Scientist: How does an antibody grip a mostly helical patch where acidic and basic side chains crowd together beside small nonpolar ones? That is the problem posed by this stress-response A/B barrel domain-containing protein from Pseudomonadota.

The target sequence is: MMQHVVMFRRLPHVVADPAREAALVERMRGLDREIDFIRAWRVSANELDRPICWDYLLEATFDDAAAVARYLPHPAHQALIAELKTYFEWVACDYTR

The starting antibody Fv is: VH: EVQLQESGAELMKPGASVKISCKATGYIKEYGGIEWIKQRPGHSLEWIGEIYLRSGVAYYNEKVKGKVTFTADASSNTAYMQLSSLTSEDSAVYYCARWEGGKKYWGQGTTLTVSS VL: DIELTQSPATLSVTPGDSVSLSCRASQSISMALHWYQQKSHESPRLLIKYATESISGIPSRFSGSGSGTDFTLSINSVETEDFGVYFCQQSLEIPRTFGGGTKLDIK

Computed backbone of the complex, before any changes:
């Protein structure tokens, strides 16, 4: 199965806003309810205040690389990305498990 | 099986307030929202808004600003919609709905009748 | 707000006919469009999500097509249980909006 791992951090000029982030994280955590080919989906907040740590982690499982390719342009995902891009940057790693 | 159970039919006087509930049961993921939709007799469906159960964050159709208030009880997976200052225009069936497992589940509808 | 215009308003057909129902958006909504069926005295039922995606438990005679502003729900060989009202709904922007509906009647 293909693992899709994404780390998010606030853009340099963005100050942490607990209410805004709680709303965005809840929307992100619920995305697999609309996209039913996602096999596993988990969003976690960073807990240790270290300079190398990013702010949030997404862990997702898909059947294969084709499923990831189907997910990336999906309208539900793209709508979430459009708001996330205002506040965050991210990096990703996709690997077979 | 996922089910959305709404509170029962209401007969109200103009100017009153009412609170309608929607309880989600079954295989419910912890996160996500409940949408509210209005349907007057002979009319199409009208989206009222959505509340996210855990955060309490709500999104409203601007047309219902000042009329509708959403609240939620995350521990019971229950959403509430309060309508205030009732008029005959508020007489409708009110549905709740939720995405789960790639499907959209709907409550049975709550009929609200506002008459003098 | 994004307006959805459904046509025709009413469509009378004989069981076994194949039909197409139209939904047109006032601006591009990409593929963020959903189709619902509502029978008399019932809650709506989701038939097609995101313009073309099938729903588990919905008969395969229902299919969706389109993107941008023009969308179609197709029913191949209408059955008697298919009569009712069909709504489209966009989910690109808040407020979410519904079309006015197409009533599918028996001829």
């Amino acid at each position: 199965m293909m693992q899709h791992v994404v780390m998010f951090r606030r853009l340099p000029h963005v100050v942490a806003d607990p209410a805004r982030e709680a709303a965005l994280v809840e929307r992100m955590r619920g995305l697999d309810r609309e996209i039913d080919f996602i096999r596993a989906w988990r969003v976690s907040a960073n807990e240790l205040d270290r300079p190398i740590c990013w702010d949030y982690l997404l862990e997702a499982t898909f059947d294969d690389a084709a499923a990831v390719a189907r997910y990336l342009p999906h309208p539900a995902h793209q709508a979430l990305i459009a708001e996330l891009k205002t506040y965050f940057e991210w990096v990703a790693c996709d690997y077979t498990r | 099986e996922v089910q959305l159970q709404e509170s029962g039919a209401e007969l109200m006087k103009p100017g009153a307030s009412v609170k309608i509930s929607c309880k989600a049961t079954g295989y419910i993921k912890e996160y996500g929202g409940i949408e509210w939709i209005k349907q007057r007799p002979g009319h199409s469906l009208e989206w009222i808004g959505e509340i996210y159960l855990r955060s309490g964050v709500a999104y409203y159709n601007e047309k219902v600003k000042g009329k509708v208030t959403f609240t939620a009880d995350a521990s019971s997976n229950t959403a509430y919609m309060q309508l205030s200052s009732l008029t005959s225009e508020d007489s409708a069936v009110y549905y709740c709905a939720r995405w789960e497992g790639g499907k959209k589940y709907w409550g049975q509808g709550t009929t609200l009748t506002v008459s003098s | 707000d994004i307006e959805l215009t459904q046509s025709p308003a009413t469509l009378s057909v004989t069981p076994g006919d194949s039909v197409s129902l139209s939904c047109r958006a006032s601006q591009s909504i990409s593929m963020a469009l959903h189709w619902y069926q509502q029978k008399s005295h019932e809650s709506p039922r989701l038939l097609i999500k995101y313009a073309t995606e099938s729903i588990s438990g919905i008969p395969s005679r229902f299919s969706g097509s389109g993107s941008g502003t023009d969308f179609t729900l197709s029913i191949n060989s209408v059955e008697t249980e298919d009569f009712g009202v069909y709504f489209c709904q966009q989910s690109l922007e808040i407020p979410r909006t519904f079309g006015g509906g197409t009533k599918l009647d028996i001829k």

Colleague: It has to accommodate both charges while covering the nonpolar surface. Every structure and outcome here is a model's prediction, not an experimental finding. HC and LC mark heavy and light chain residues, numbered sequentially along each chain. The parent sequence is the best design so far.

Scientist: What does HC G102L + LC E53Y do?

Colleague: Computed binding goes down sharply. In the parent sequence, HC G102 forms a backbone-to-backbone hydrogen bond with target R33, and LC E53 hydrogen-bonds to target H74. The mutant has no reliable pose. Leucine may crowd the backbone contact, but either replacement could be responsible.

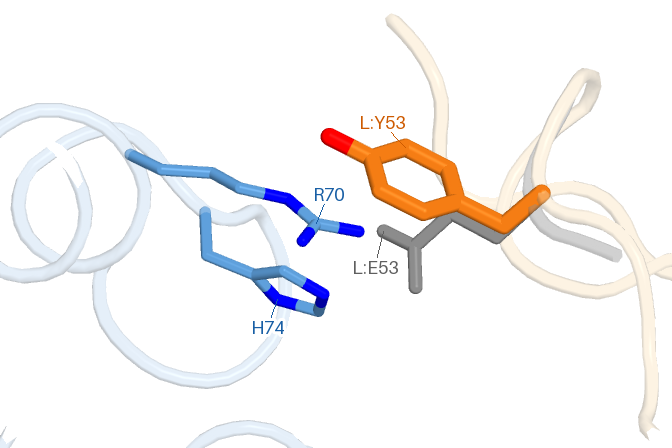
LC E53Y is overlaid on the parent pose near target R70 and H74, with the old side chain gray, the new one orange and target residues blue. These views use one predicted model apiece and draw its polar contacts as dashes; the text goes by what most predictions agree on, which may be fewer bonds.

Scientist: And HC Y52F + LC M31K?

Colleague: This mutant is predicted to bind more tightly and becomes the parent sequence. Without its hydroxyl, HC F52 still rests against target E26 but leaves R27. LC K31 packs against target P75, which methionine only grazed. HC V57 adds contacts with target A22 and E26, and HC Y59 bonds to the A23 backbone, while HC W99 loses its backbone bond to R33. Better packing may explain the gain.

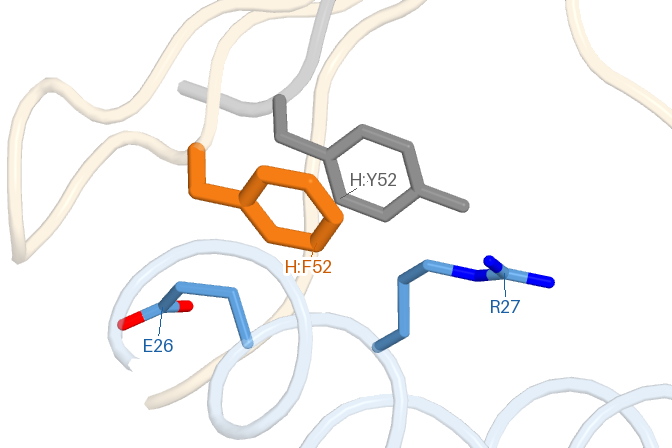
HC Y52F is shown with target E26 and R27.

Scientist: What about HC R54E+Y59N?

Colleague: Predicted affinity increases, and both replacements carry forward. The contacts don't explain it. HC position 54 has no lasting target contact before or after, and HC N59 only brushes target A23, giving up tyrosine's hydrogen bond there and its packing against A23 and R27.

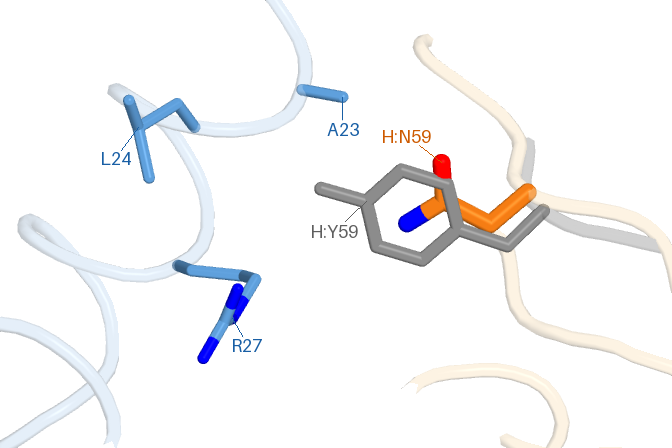
HC Y59N appears beside target A23, L24 and R27.

Scientist: How does HC S55G + LC R96N fare?

Colleague: It is predicted to bind far more weakly, with no dependable placement. Glycine lacks the hydroxyl that HC S55 can offer in its hydrogen bond to target E26. Removing LC R96's positive charge near target R27 ought to ease repulsion, so I suspect the serine loss.

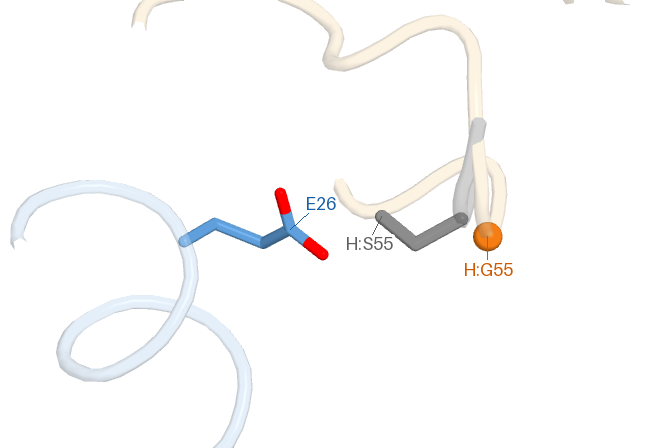
HC S55G is overlaid on the parent pose beside target E26.

Scientist: Suppose we take HC W99Q+G101F.

Colleague: Predicted affinity decreases steeply. HC W99 lies against target R33 and E34, while HC G101 skims R33 and D36. Glutamine gives up a broad aromatic face, and phenylalanine adds bulk where there was no side chain. Either could explain why the pose becomes uncertain.

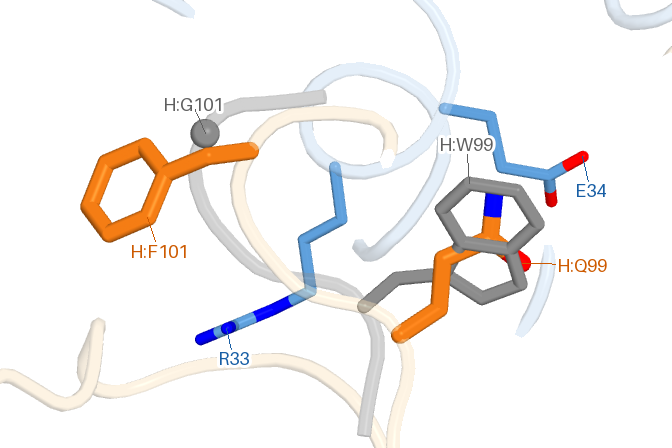
HC W99Q+G101F is shown with target R33 and E34.

Scientist: And HC N59Y+W99F?

Colleague: Computed binding goes far down, and no trustworthy pose emerges. HC N59 hardly touches target A23, and tyrosine worked there earlier, which points toward W99F. A single ring may cover target R33 and E34 too poorly.

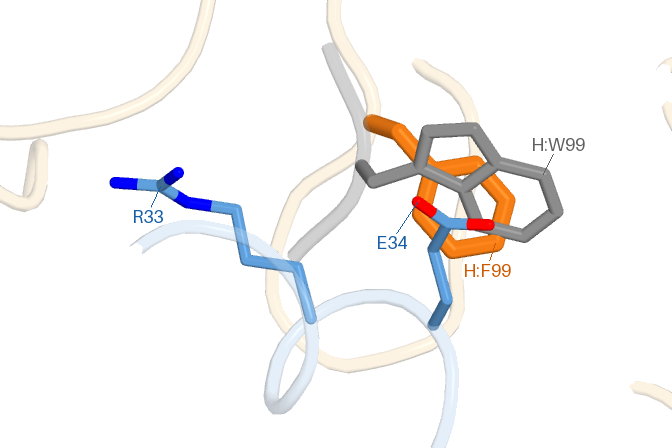
HC W99F appears with target R33 and E34.

Scientist: What happens with HC K29Y+W99L?

Colleague: The mutant is predicted to bind much more weakly, and its position is unresolved. Tyrosine cannot keep HC K29's salt bridge to target D32, and leucine offers R33 and E34 less surface than tryptophan. The two losses can't be separated.

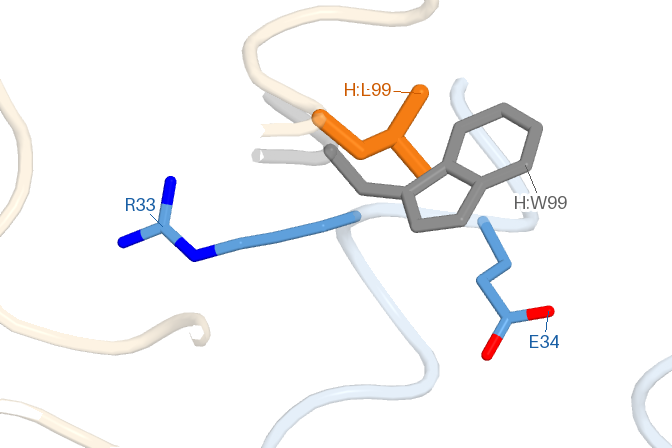
HC W99L is drawn beside target R33 and E34.

Scientist: What about HC K29D+G102E?

Colleague: There is a large decrease in predicted affinity, with no credible pose. HC K29 sits near the like-charged target R33, so an acid might seem suitable, but it would also face target D32. Glutamate at HC 102 may additionally disturb the backbone bond to R33.

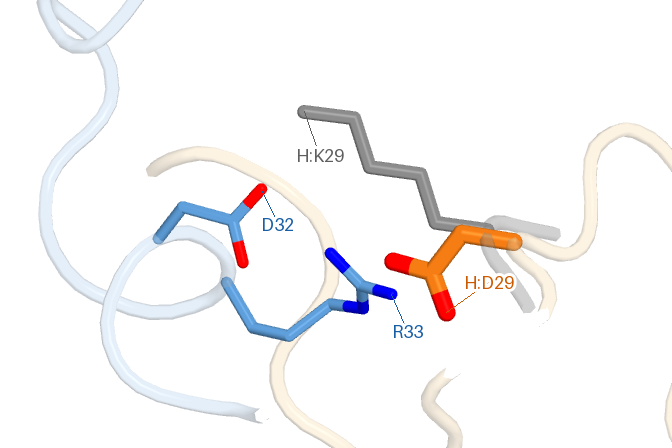
HC K29D is overlaid on the parent pose near target D32 and R33.

Scientist: And HC G32H+G102A?

Colleague: Computed binding goes down heavily, leaving the arrangement uncertain. HC G32 only grazes target R33, whereas HC G102 bonds to its backbone. Glycine permits close approaches and unusual backbone angles, so even alanine may be too much at 102, though the histidine could contribute.

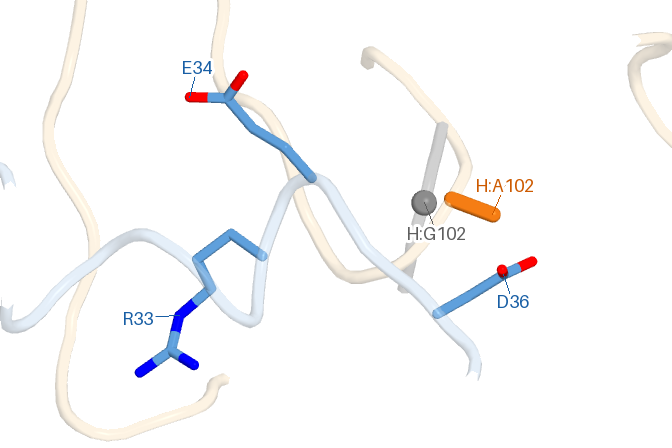
HC G102A is overlaid on the parent pose with target R33, E34 and D36.

Scientist: Where does HC Y31R + LC Y50N leave us?

Colleague: With a mutant predicted to bind far more weakly and no clear pose. HC Y31 packs against target R29 and makes a backbone hydrogen bond with R33, so arginine would put positive charge beside two arginines. LC Y50 hydrogen-bonds to target E34 and covers H74, P75 and A76, a span asparagine probably cannot match.

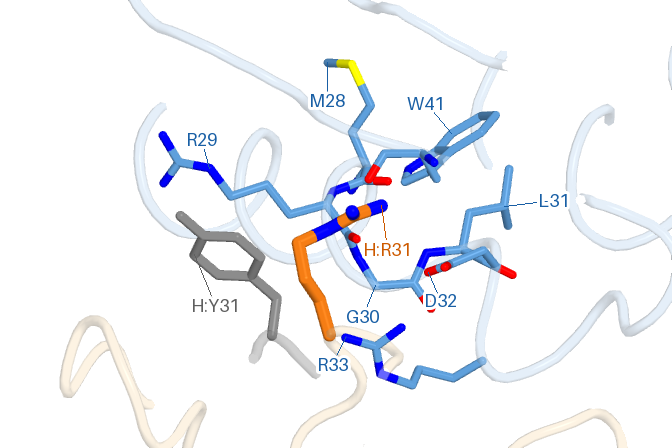
HC Y31R is overlaid on the parent pose amid target residues including R29, D32, R33 and W41.

Scientist: How about HC S55Y + LC Y50F?

Colleague: Predicted affinity decreases greatly, and the model cannot place the antibody reliably. LC F50 keeps the ring but lacks the hydroxyl to bond with target E34. At HC 55, tyrosine's hydroxyl may reach too far to bond with target E26 as serine does.

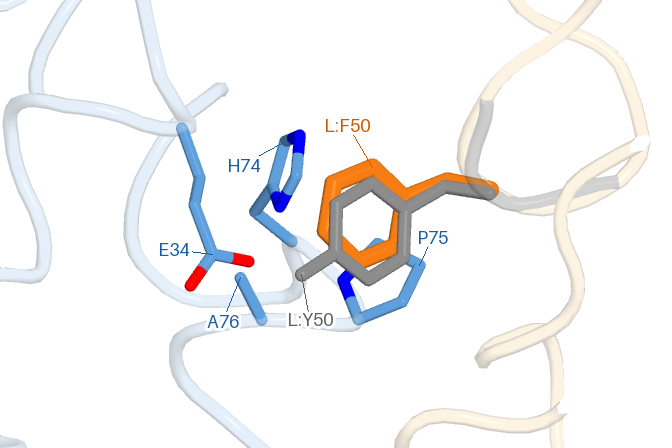
LC Y50F is overlaid on the parent pose with target E34, H74, P75 and A76.

Scientist: And HC G102P + LC Y50E?

Colleague: Computed binding goes down by a wide margin, without a convincing pose. Proline stiffens the backbone and has no amide hydrogen, threatening the bond to target R33. LC E50 would trade the packing ring for a negative charge beside target E34.

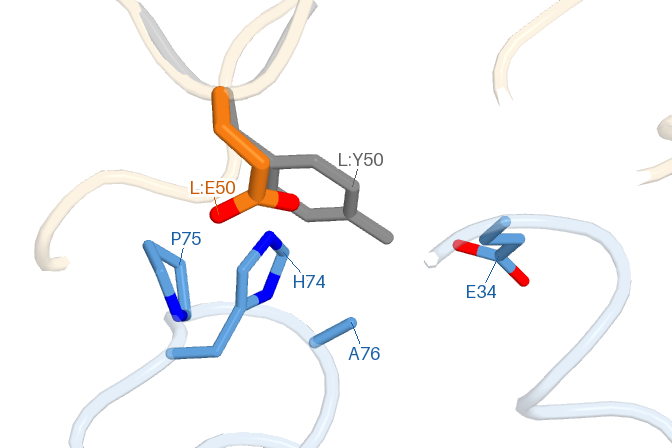
LC Y50E is overlaid on the parent pose near target E34, H74, P75 and A76.

Scientist: What does HC Y31F + LC E53T give?

Colleague: It is predicted to bind more weakly, so the parent sequence stays. HC F31 retains tyrosine's contacts with target R29 and R33, but LC T53 loses glutamate's hydrogen bond and packing with H74. That loss seems to outweigh a new backbone bond between HC K29 and target R33, and renewed packing of HC F52 against R27.

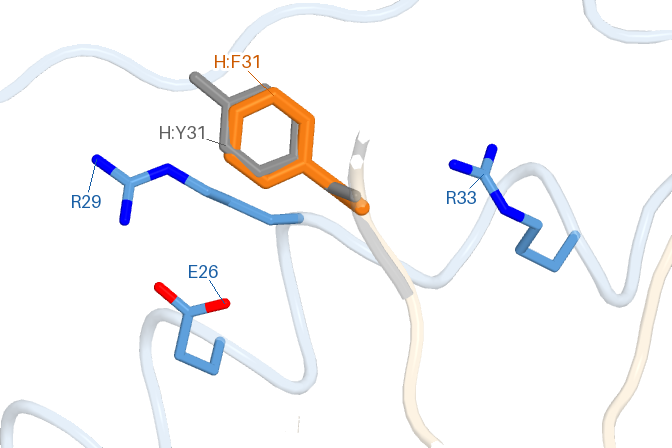
HC Y31F is shown with target E26, R29 and R33.

Scientist: And HC K29Y + LC E53G?

Colleague: Predicted affinity decreases drastically, and the pose is no longer dependable. The side chains that pair with target D32 and H74 both disappear, plausibly loosening the two chains at once.

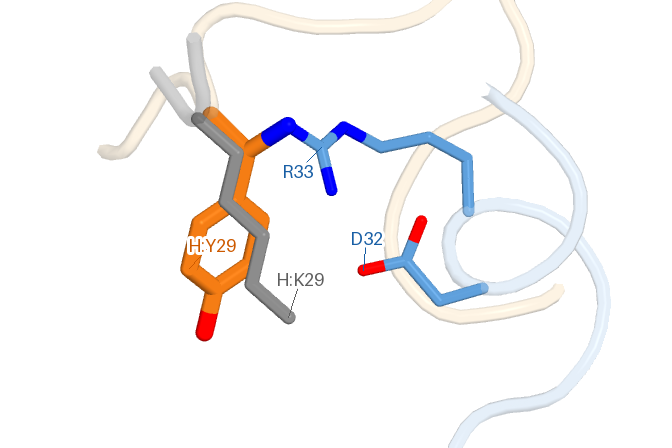
HC K29Y appears beside target D32 and R33.

Scientist: What about LC A32V+I94Y?

Colleague: Computed binding goes up, making this the parent sequence. Neither old residue touches the target consistently. LC V32 now brushes target P75 and A79, and LC Y94 just reaches R27. The larger side chains may fill gaps, although these contacts are light.

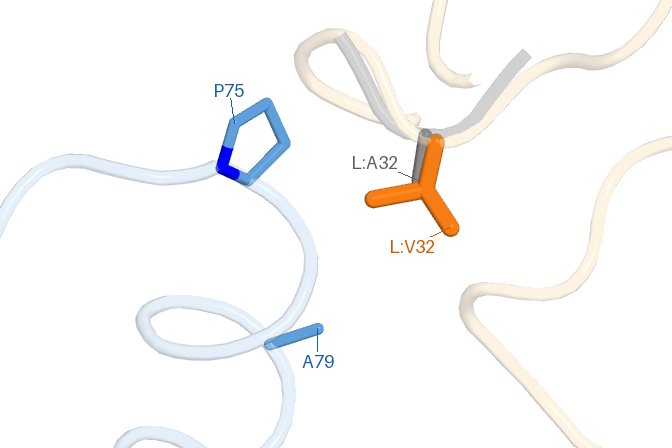
LC A32V is shown with target P75 and A79.

Scientist: And HC G32L + LC R96K?

Colleague: The mutant is predicted to bind more tightly, and both replacements are kept. HC L32 grazes target R33, where glycine grazed G30 and R33. LC K96 has no persistent contact, apparently relieving arginine's repulsion with target R27. HC E30 gains a salt bridge to target R42, and HC G101 a backbone bond to R33. Meanwhile, R33 loses both its salt bridge with HC E100 and its like-charged neighbor HC R98. Neither replacement can take sole credit.

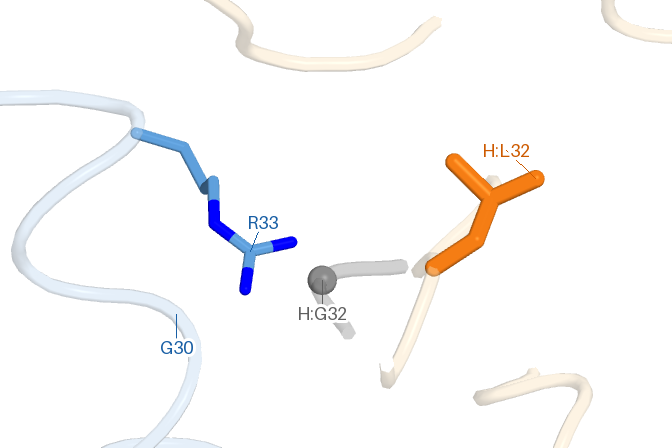
HC G32L is drawn with target G30 and R33.

Scientist: Which design is best overall?

Colleague: That one, carrying HC G32L+Y52F+R54E+Y59N and LC M31K+A32V+I94Y+R96K. It is predicted to bind far more tightly than the start, with a confidently modelled interface.

Its sequence is: VH: EVQLQESGAELMKPGASVKISCKATGYIKEYLGIEWIKQRPGHSLEWIGEIFLESGVANYNEKVKGKVTFTADASSNTAYMQLSSLTSEDSAVYYCARWEGGKKYWGQGTTLTVSS VL: DIELTQSPATLSVTPGDSVSLSCRASQSISKVLHWYQQKSHESPRLLIKYATESISGIPSRFSGSGSGTDFTLSINSVETEDFGVYFCQQSLEYPKTFGGGTKLDIK

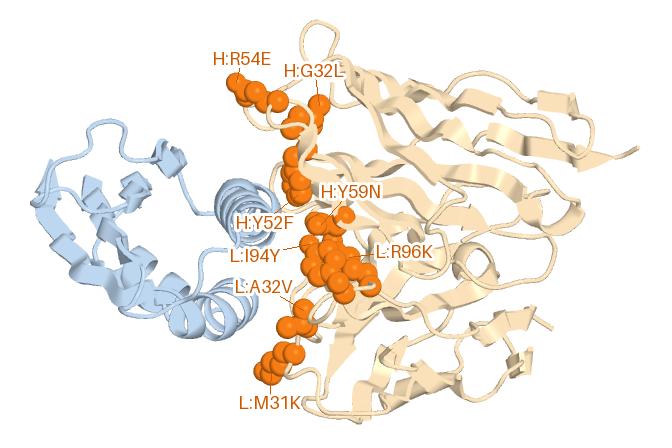
The final complex shows the target in pale blue, the binder in pale orange and side chains that differ from the start as orange spheres.

Scientist: So what does this target want from a binder?

Colleague: The predictions favor tryptophan at HC 99 against target R33 and E34, with glycines at HC 101 and 102 bonding to R33's backbone. They favor lysine at HC 29 for target D32, an aromatic ring at HC 31 for R29, and serine at HC 55 and phenylalanine at HC 52 for E26. LC Y50 supplies a hydroxyl for target E34 and a ring for H74 through A76, while LC E53 bonds to H74.

Gains come from around this core, including added contact with target P75, A79 and R27. Since replacements come in pairs, individual preferences remain inferences. Still, the predictions argue against shrinking HC W99 or LC Y50, replacing HC G102, or removing the polar partners of target E26, D32, E34 and H74.